Redesigning a nanobody against the response regulator PleD

Target, from bacterial PleD: MIDVDRFKEINDRYGHVAGDAVLASTSQCLQLQVRSYDRLYRYGGEEFLLCMPNTGIDAALEIAERLRIAVAAQQIRSGDSDPHLQITASFGIAALDGERPVEESIDRVDKAMYQAKTAGRNRVEVIT

Starting nanobody, numbered sequentially like the target: QVQLVETGGGLVQAGGSLRLSCVASGGSISNYVVGWFRQAPGKERDFVAGIGPEGGTTYYQDSVKGRFTISRDNAKNTVYLQMNSLKPEDTAVYYCKAVDAPSGGEIYPDDVWGRGTLVTVSS

Predicted starting complex, target first:
Amino acid sequence: MIDVDRFKEINDRYGHVAGDAVLASTSQCLQLQVRSYDRLYRYGGEEFLLCMPNTGIDAALEIAERLRIAVAAQQIRSGDSDPHLQITASFGIAALDGERPVEESIDRVDKAMYQAKTAGRNRVEVIT
Amino acid sequence: QVQLVETGGGLVQAGGSLRLSCVASGGSISNYVVGWFRQAPGKERDFVAGIGPEGGTTYYQDSVKGRFTISRDNAKNTVYLQMNSLKPEDTAVYYCKAVDAPSGGEIYPDDVWGRGTLVTVSS
């Protein structure tokens, strides 16, 4: 699970056009960085779900850290004359068990996301 | 199907400049997110720079920020990487990658890679 940090503040300070630019740019950034077999979904207003098939937790952590760095490195344009926006995201990771409902894996990843946000944001957390 | 070909690689002295081109054929890449990656001998392929559709958002790895510039010319179906102040550490095979990035949330990307172009920076 991937959640754009402080997204409400971006909308409040820069308007919804800037917020939409942040979401579009972040989606494009993530899609560029993921592997051919990975699947990226827009899960909520500022949340993305990344499914990494045939990927162990150690490899998933490595990929998520690359994504975190890439998101932080974006220079997002909200207009021709405006300063570029820079944002971060928080990452929660859980292993997918093919024997359990996907809702249980989402609940675990939401808990990992909550840990990332409470630990200061702009970080990757895992629940095994 | 879209195909990508990288050009502009070669041998250059440290401090020099090169311009790489990623030329697409078999379809337009105007709606694609395009990136440059590099692979040094014995290393993993690393992200270098990326550019969103219509040339809006750019993305740079910290080690190249300020030295490299990614741009696109959709009329020529081409993405460029201008590399300035080159260092020996920049020696690698450079690959371009294009991902079809439809609006509204993609289930999975349909990506394309080029074959690569060698850049050698001598000290």
């Amino acid at each position: 699970m991937i959640d754009v940090d402080r997204f409400k503040e971006i909308n409040d300070r820069y308007g919804h056009v800037a917020g939409d630019a942040v979401l579009a740019s972040t989606s494009q950034c993530l899609q560029l960085q993921v592997r051919s077999y990975d699947r990226l979904y827009r899960y909520g207003g500022e949340e993305f779900l990344l499914c990494m098939p045939n990927t162990g937790i150690d490899a998933a952590l490595e990929i998520a850290e690359r994504l975190r760095i890439a998101v932080a490195a974006q220079q997002i344009r909200s207009g021709d004359s405006d300063p570029h926006l820079q944002i971060t995201a928080s990452f929660g990771i859980a292993a997918l068990d093919g024997e359990r409902p996907v809702e249980e894996s989402i609940d675990r990843v939401d808990k990992a996301m909550y840990q990332a946000k409470t630990a200061g944001r702009n970080r990757v957390e895992v629940i095994t | 199907q879209v195909q990508l070909v990288e050009t502009g690689g070669g041998l250059v002295q440290a401090g020099g400049s090169l311009r790489l081109s990623c030329v697409a054929s078999g379809g337009s890449i105007s709606n694609y997110v395009v990136g440059w990656f590099r692979q040094a001998p014995g290393k993993e392929r690393d992200f270098v720079a990326g550019i969103g559709p219509e040339g809006g958002t750019t993305y740079y790895q910290d080690s190249v920020k300020g030295r490299f510039t990614i741009s696109r010319d959709n009329a020529k179906n081409t993405v460029y990487l201008q590399m300035n102040s080159l260092k020996p550490e920049d020696t690698a095979v450079y690959y371009c990658k294009a991902v079809d990035a439809p609006s509204g949330g993609e289930i999975y990307p349909d990506d394309v890679w080029g074959r690569g172009t060698l850049v050698t920076v001598s000290s």

All structures and binding outcomes described here were predicted by computation, and none was measured.

The first trial combined Y59F and V99H, and the predicted outcome was a loss in binding. The binder's Tyr59, in CDR2, had hydrogen-bonded to the backbone of target Ser25 and rested against Cys29 and Leu32. Its Val99, in CDR3, had lain against target Gln31 and Leu32. Phenylalanine lacks tyrosine's hydroxyl, and histidine is larger and more polar than valine. Either could have mattered, but the variant could not be placed reliably on the target.

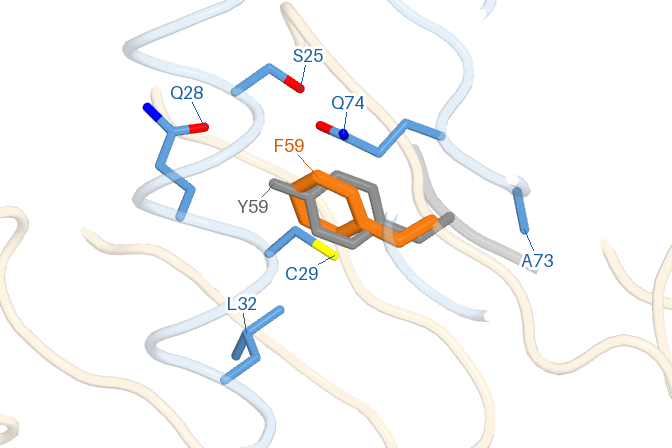
Y59F near target Ser25, Cys29 and Leu32, with the old side chain gray, the new one orange and target residues blue. In every panel, a dashed line is a polar contact in that particular model; some don't hold up in repeat predictions, and the text doesn't count them.

Once V34A and K97N were introduced, the binder was predicted to hold the target more loosely. Its Val34, in CDR1, had only grazed target Leu32, whereas Lys97, in CDR3, had hydrogen-bonded to the backbone of target Leu32 and Val34. Asparagine may have been too short to do the same, though no dependable structure emerged.

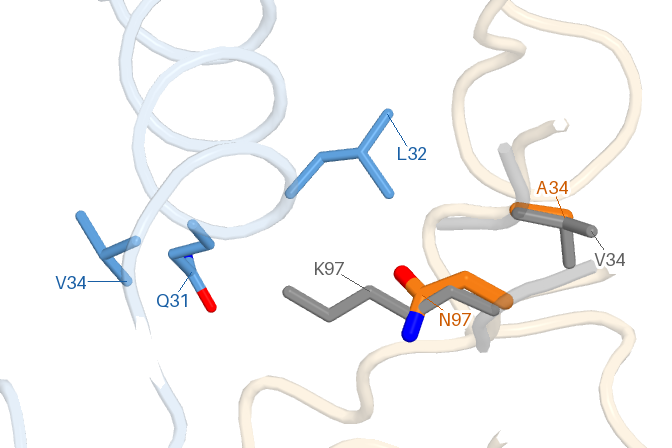
K97N and V34A, laid onto the earlier design's pose, near target Gln31, Leu32 and Val34.

The computed affinity of the T57I, V99S and I107K variant came out behind the current lead, still the starting design. Isoleucine could not keep the side-chain hydrogen bond from binder Thr57 to target Ser25, and serine offered less nonpolar surface than Val99. Lysine added a charge where binder Ile107 had made a backbone hydrogen bond with target Leu40. The variant's position was uncertain, and these possible costs could not be separated.

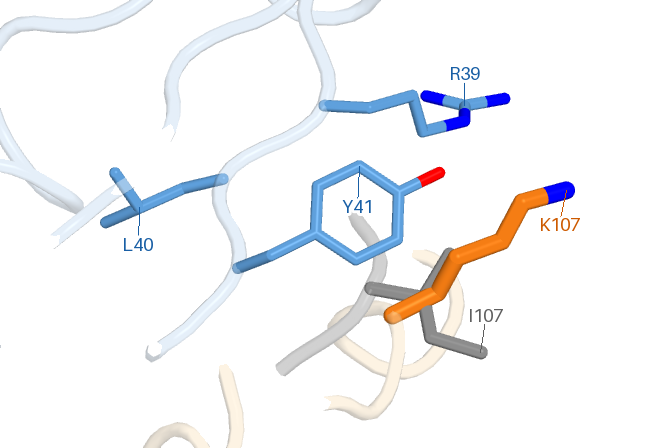
I107K beside target Arg39, Leu40 and Tyr41.

For Y59D with P102R, the model indicated impaired binding. Aspartate put a short, charged group where the binder's ring had met target Cys29 and Leu32, plausibly a poor match for that nonpolar patch. Arginine replaced a rigid CDR3 proline that had brushed target Gln31. The new contacts could not be established.

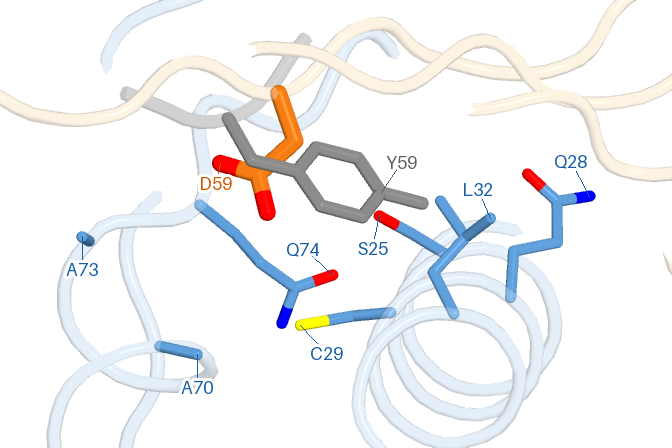
Y59D among target Ser25, Cys29 and Leu32.

In the G56R and G105Y variant, the predicted interaction was strengthened. Both binder glycines had been at the fringe of contact. Arg56, in CDR2, now made a backbone hydrogen bond with target Arg77 and a salt bridge with Asp80. Tyr105, in CDR3, lay against target Arg42 and bonded to it backbone to backbone. The two loops thus appeared better anchored, and both changes entered the current lead.

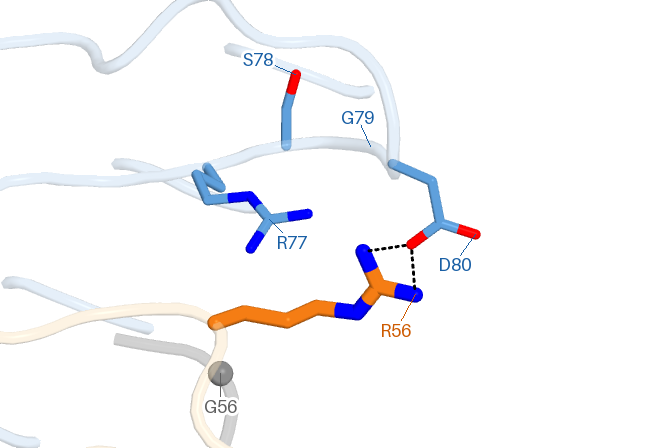
G56R beside the target loop from Arg77 to Asp80.

The predicted outcome of V99I with E106T was a large loss. Binder Val99 had fitted against target Gln31 and Leu32, and Glu106 against target Tyr41. Isoleucine may have crowded the first site, or the shorter threonine fallen away from the second, but no trustworthy complex was available to check.

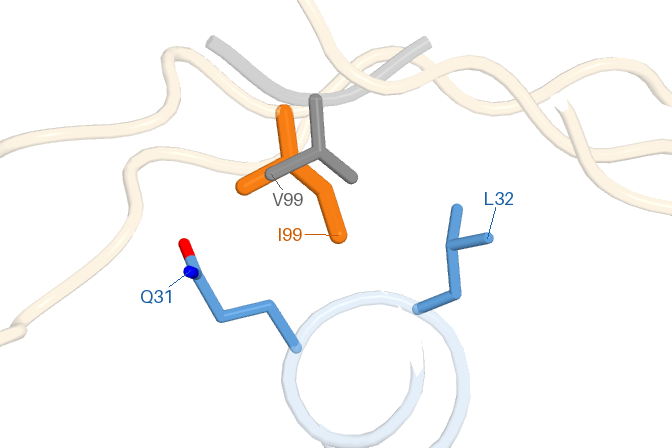
V99I next to target Gln31 and Leu32.

With G104Y and I107V in place, the binder was expected to bind more loosely. Tyrosine added bulk at a CDR3 glycine close to target Arg42, while valine shortened a side chain that had touched target Gln31 and Leu40. Reduced loop flexibility or poorer packing was possible, although the binding geometry remained unresolved.

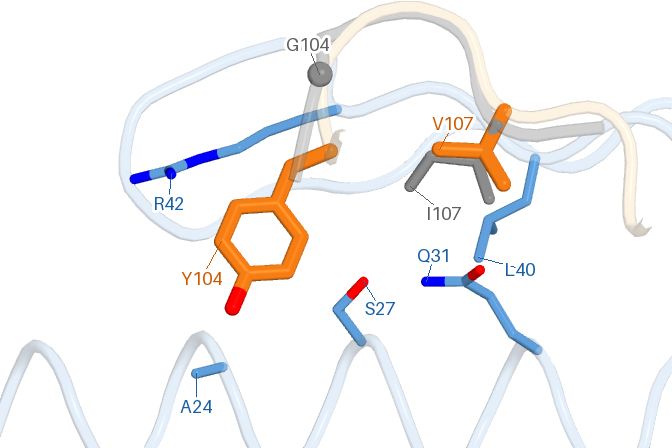
I107V and G104Y near target Gln31, Leu40 and Arg42.

The computed affinity of the P53Q and Y59I variant came out ahead of the current lead. Binder Pro53 had simply leaned on target Gln28. Gln53 kept that contact and added hydrogen bonds through its backbone and side chain, which proline cannot donate. Binder Tyr59 was by now touching target Cys29, Leu32 and Gln74, without its earlier hydrogen bond, and the smaller Ile59 traded Leu32 for Ala73. Binder Pro109 also settled against target Gln31. Both changes were kept.

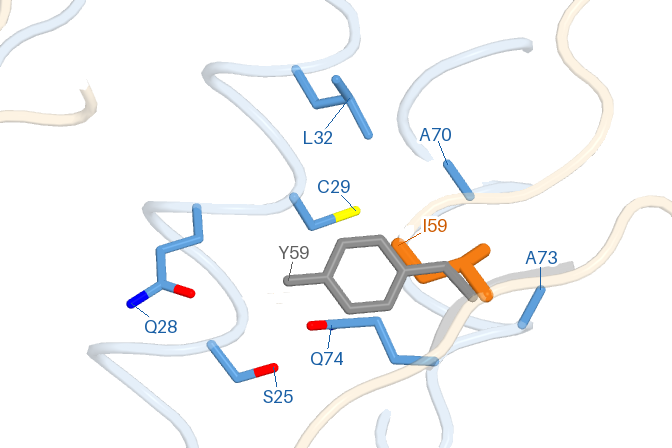
Y59I among target Cys29, Leu32, Ala73 and Gln74.

For E54S, I107L and D111Q together, the model indicated improved binding. Binder position 54 had no lasting target contact before or after. Leu107 retained the contacts of isoleucine with target Gln31 and Leu40 and also reached Tyr41, Arg42 and Phe48, suggesting that its different branching fitted better. Binder Asp111 had only skimmed target Ser36, whereas Gln111 rested against it and hydrogen-bonded to the backbone of target Val34. Binder Arg56 also drew against target Arg77. All three changes were carried forward.

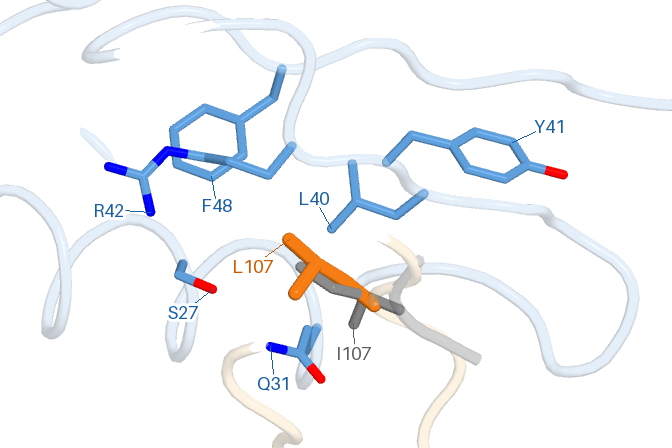
I107L among target Gln31, Leu40, Tyr41, Arg42 and Phe48.

In the G104R and L107M variant, the predicted interaction was greatly weakened. Binder position 104 gained a positive charge near target Arg42, inviting repulsion, and flexible methionine replaced the well-surrounded Leu107. Both explanations remained conjecture, since the variant had no credible placement.

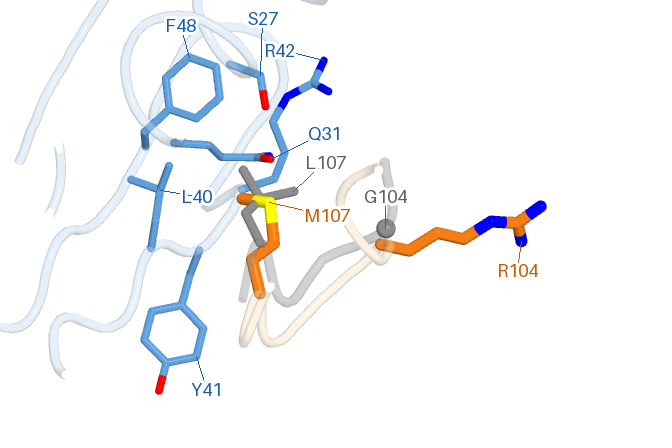
L107M and G104R near target Leu40, Arg42 and Phe48.

The predicted outcome of R56Y with I59Y was a loss. Binder Tyr56 lay along target Arg77, Gly79 and Asp80 but lacked arginine's backbone hydrogen bond with Arg77. The restored Tyr59 kept the contacts of isoleucine and regained target Leu32. The wider contact apparently did not make up for what was given up, perhaps that backbone bond.

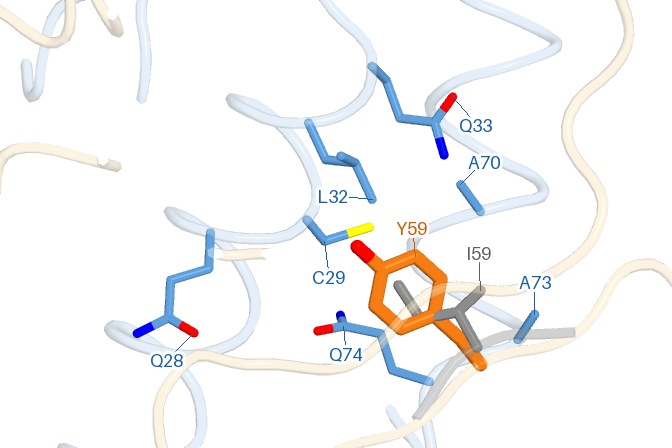
I59Y among target Cys29, Leu32, Ala73 and Gln74.

Once V33P and A101T were introduced, the binder was predicted to bind far more loosely. Pro33, in CDR1, met target Gln28 and Leu32 as valine had, and Thr101, in CDR3, pressed closer to target Gln31 than alanine had. The losses lay elsewhere. Binder Gln53 lost a hydrogen bond to target Gln28, Pro102 lost its backbone hydrogen bond to Gln31, and Leu107 parted from Gln31. The changes seemed to have unsettled their neighbors along this target helix.

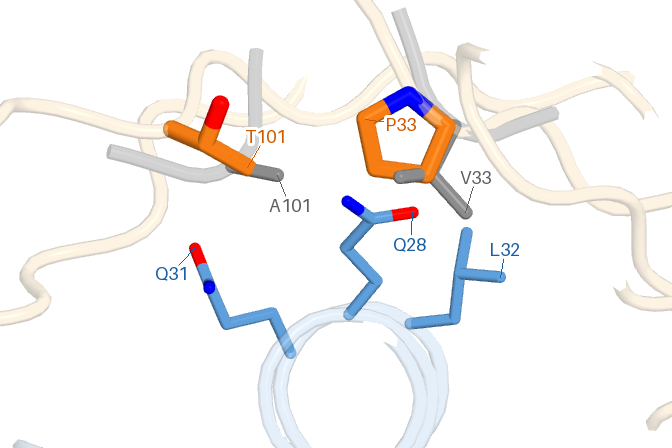
V33P and A101T beside target Gln28, Gln31 and Leu32.

The computed affinity of the Q53P and R56Y variant came out behind the current lead. Binder Pro53 still touched target Gln28 but no longer hydrogen-bonded to it. Tyr56 formed a hydrogen bond to target Asp80, yet again lacked the backbone bond with Arg77, and binder Thr57 slipped off target Gln74. The new bond seemingly could not offset these losses.

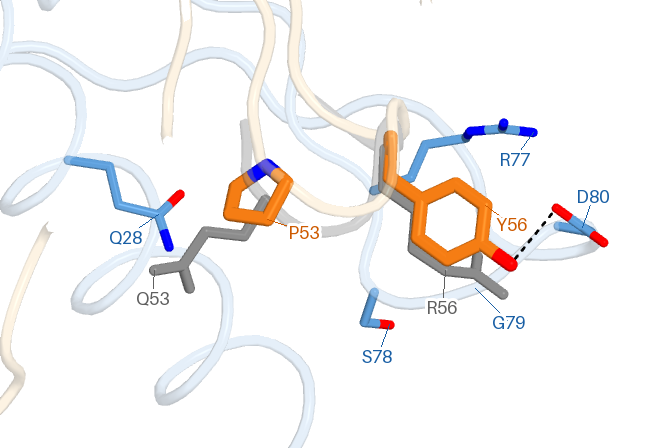
R56Y and Q53P with target Gln28, Arg77, Gly79 and Asp80.

For V33F, I59L and Y108W, the model indicated severely impaired binding. Phenylalanine and tryptophan enlarged binder side chains already in contact, Val33 with target Gln28 and Leu32, and Tyr108 with target Arg39. Leucine reshaped the one facing target Cys29, Ala73 and Gln74. Crowding was plausible, but the complex was too uncertain to show it.

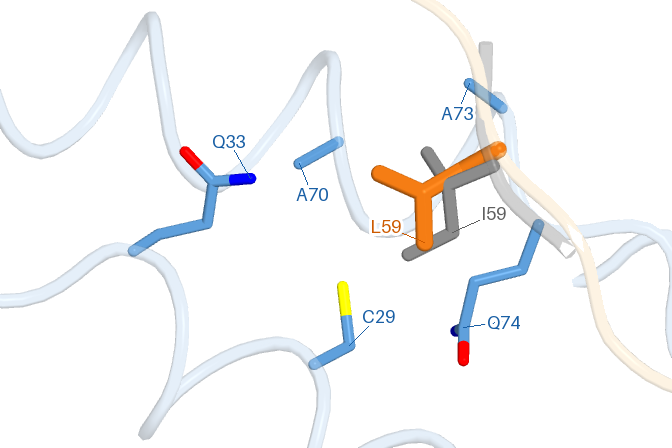
I59L near target Cys29, Ala73 and Gln74.

In the G35N and Q53P variant, the predicted interaction was much weaker. Proline again removed the means of donating hydrogen bonds to target Gln28, while asparagine put a polar side chain on a CDR1 glycine near nonpolar target Leu32. No reliable structure apportioned the loss.

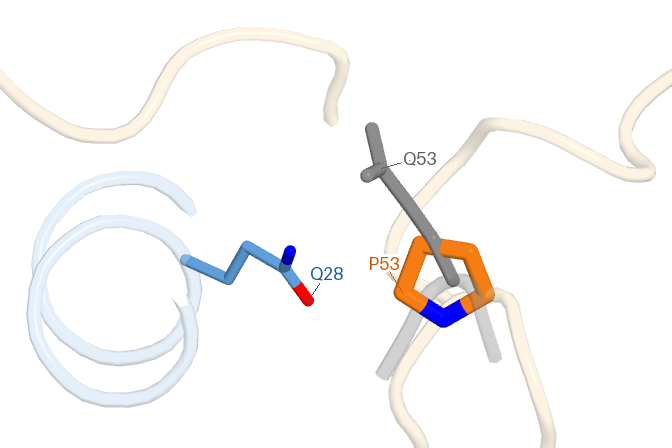
Q53P, laid onto the earlier design's pose, beside target Gln28.

The predicted outcome of V33I with G50S was a large loss. Each modestly enlarged a binder residue near target Leu32, which Val33 had contacted and Gly50, in CDR2, had just grazed. There may have been little spare room there, although the variant's placement was in doubt.

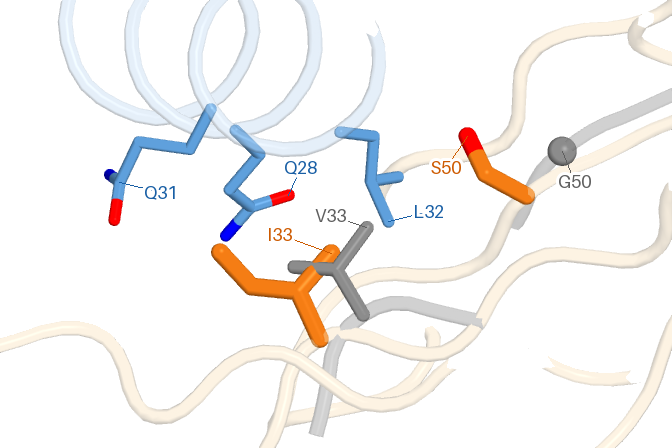
V33I and G50S near target Gln28, Gln31 and Leu32.

With T57S and P109G in place, the binder was predicted to bind more tightly. Binder Ser57 kept the hydrogen bond to target Ser25 but shed threonine's close contact with Ser25 and Gln74. Gly109 largely withdrew from target Gln31, where proline had rested. These contacts did not explain the gain. Both changes were retained.

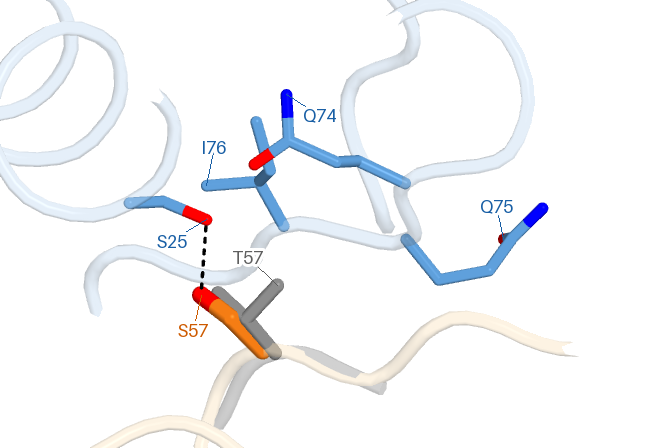
T57S beside target Ser25 and Gln74.

This design was the best overall, with a confidently modelled interface and far better predicted binding than the start. It carried P53Q, E54S, G56R, T57S, Y59I, G105Y, I107L, P109G and D111Q.

Final sequence: QVQLVETGGGLVQAGGSLRLSCVASGGSISNYVVGWFRQAPGKERDFVAGIGQSGRSTIYQDSVKGRFTISRDNAKNTVYLQMNSLKPEDTAVYYCKAVDAPSGYELYGDQVWGRGTLVTVSS

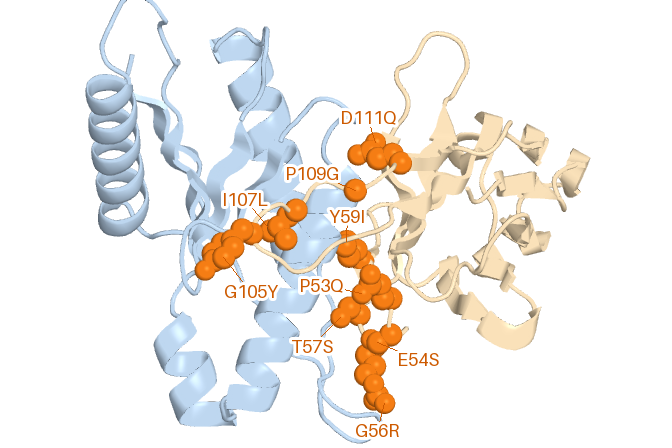
The final complex, with the target pale blue, the binder pale orange and side chains that differ from the start as orange spheres.

Because changes always came in groups, the preferences at single positions remain inferences. Along the target helix from Ser25 to Gln33, the predictions favored compact nonpolar binder residues, namely Val33, Ile59 and Val99, with Phe47 against target Gln33. They also favored hydrogen-bonding partners: Gln53 for target Gln28, a small hydroxyl-bearing residue at 57 for Ser25, and Lys97 and Gln111 for the backbone around target Leu32 and Val34.

On either side, the favored design paired backbone with backbone. Binder Arg56 and Thr58 bonded to target Arg77 and Gln75, and Arg56 formed a salt bridge with Asp80 despite the nearby positive charge of Arg77. Binder Tyr105 and Leu107 bonded to target Arg42 and Leu40, with the leucine reaching Phe48, while Glu106 and Tyr108 covered target Tyr41 and Arg39.

The predictions disfavored variants that added bulk near target Leu32, replaced binder Val33, Val99 or Gly104, shortened Lys97, put a charge at 59 or 107, returned proline to 53, or exchanged Arg56 for tyrosine.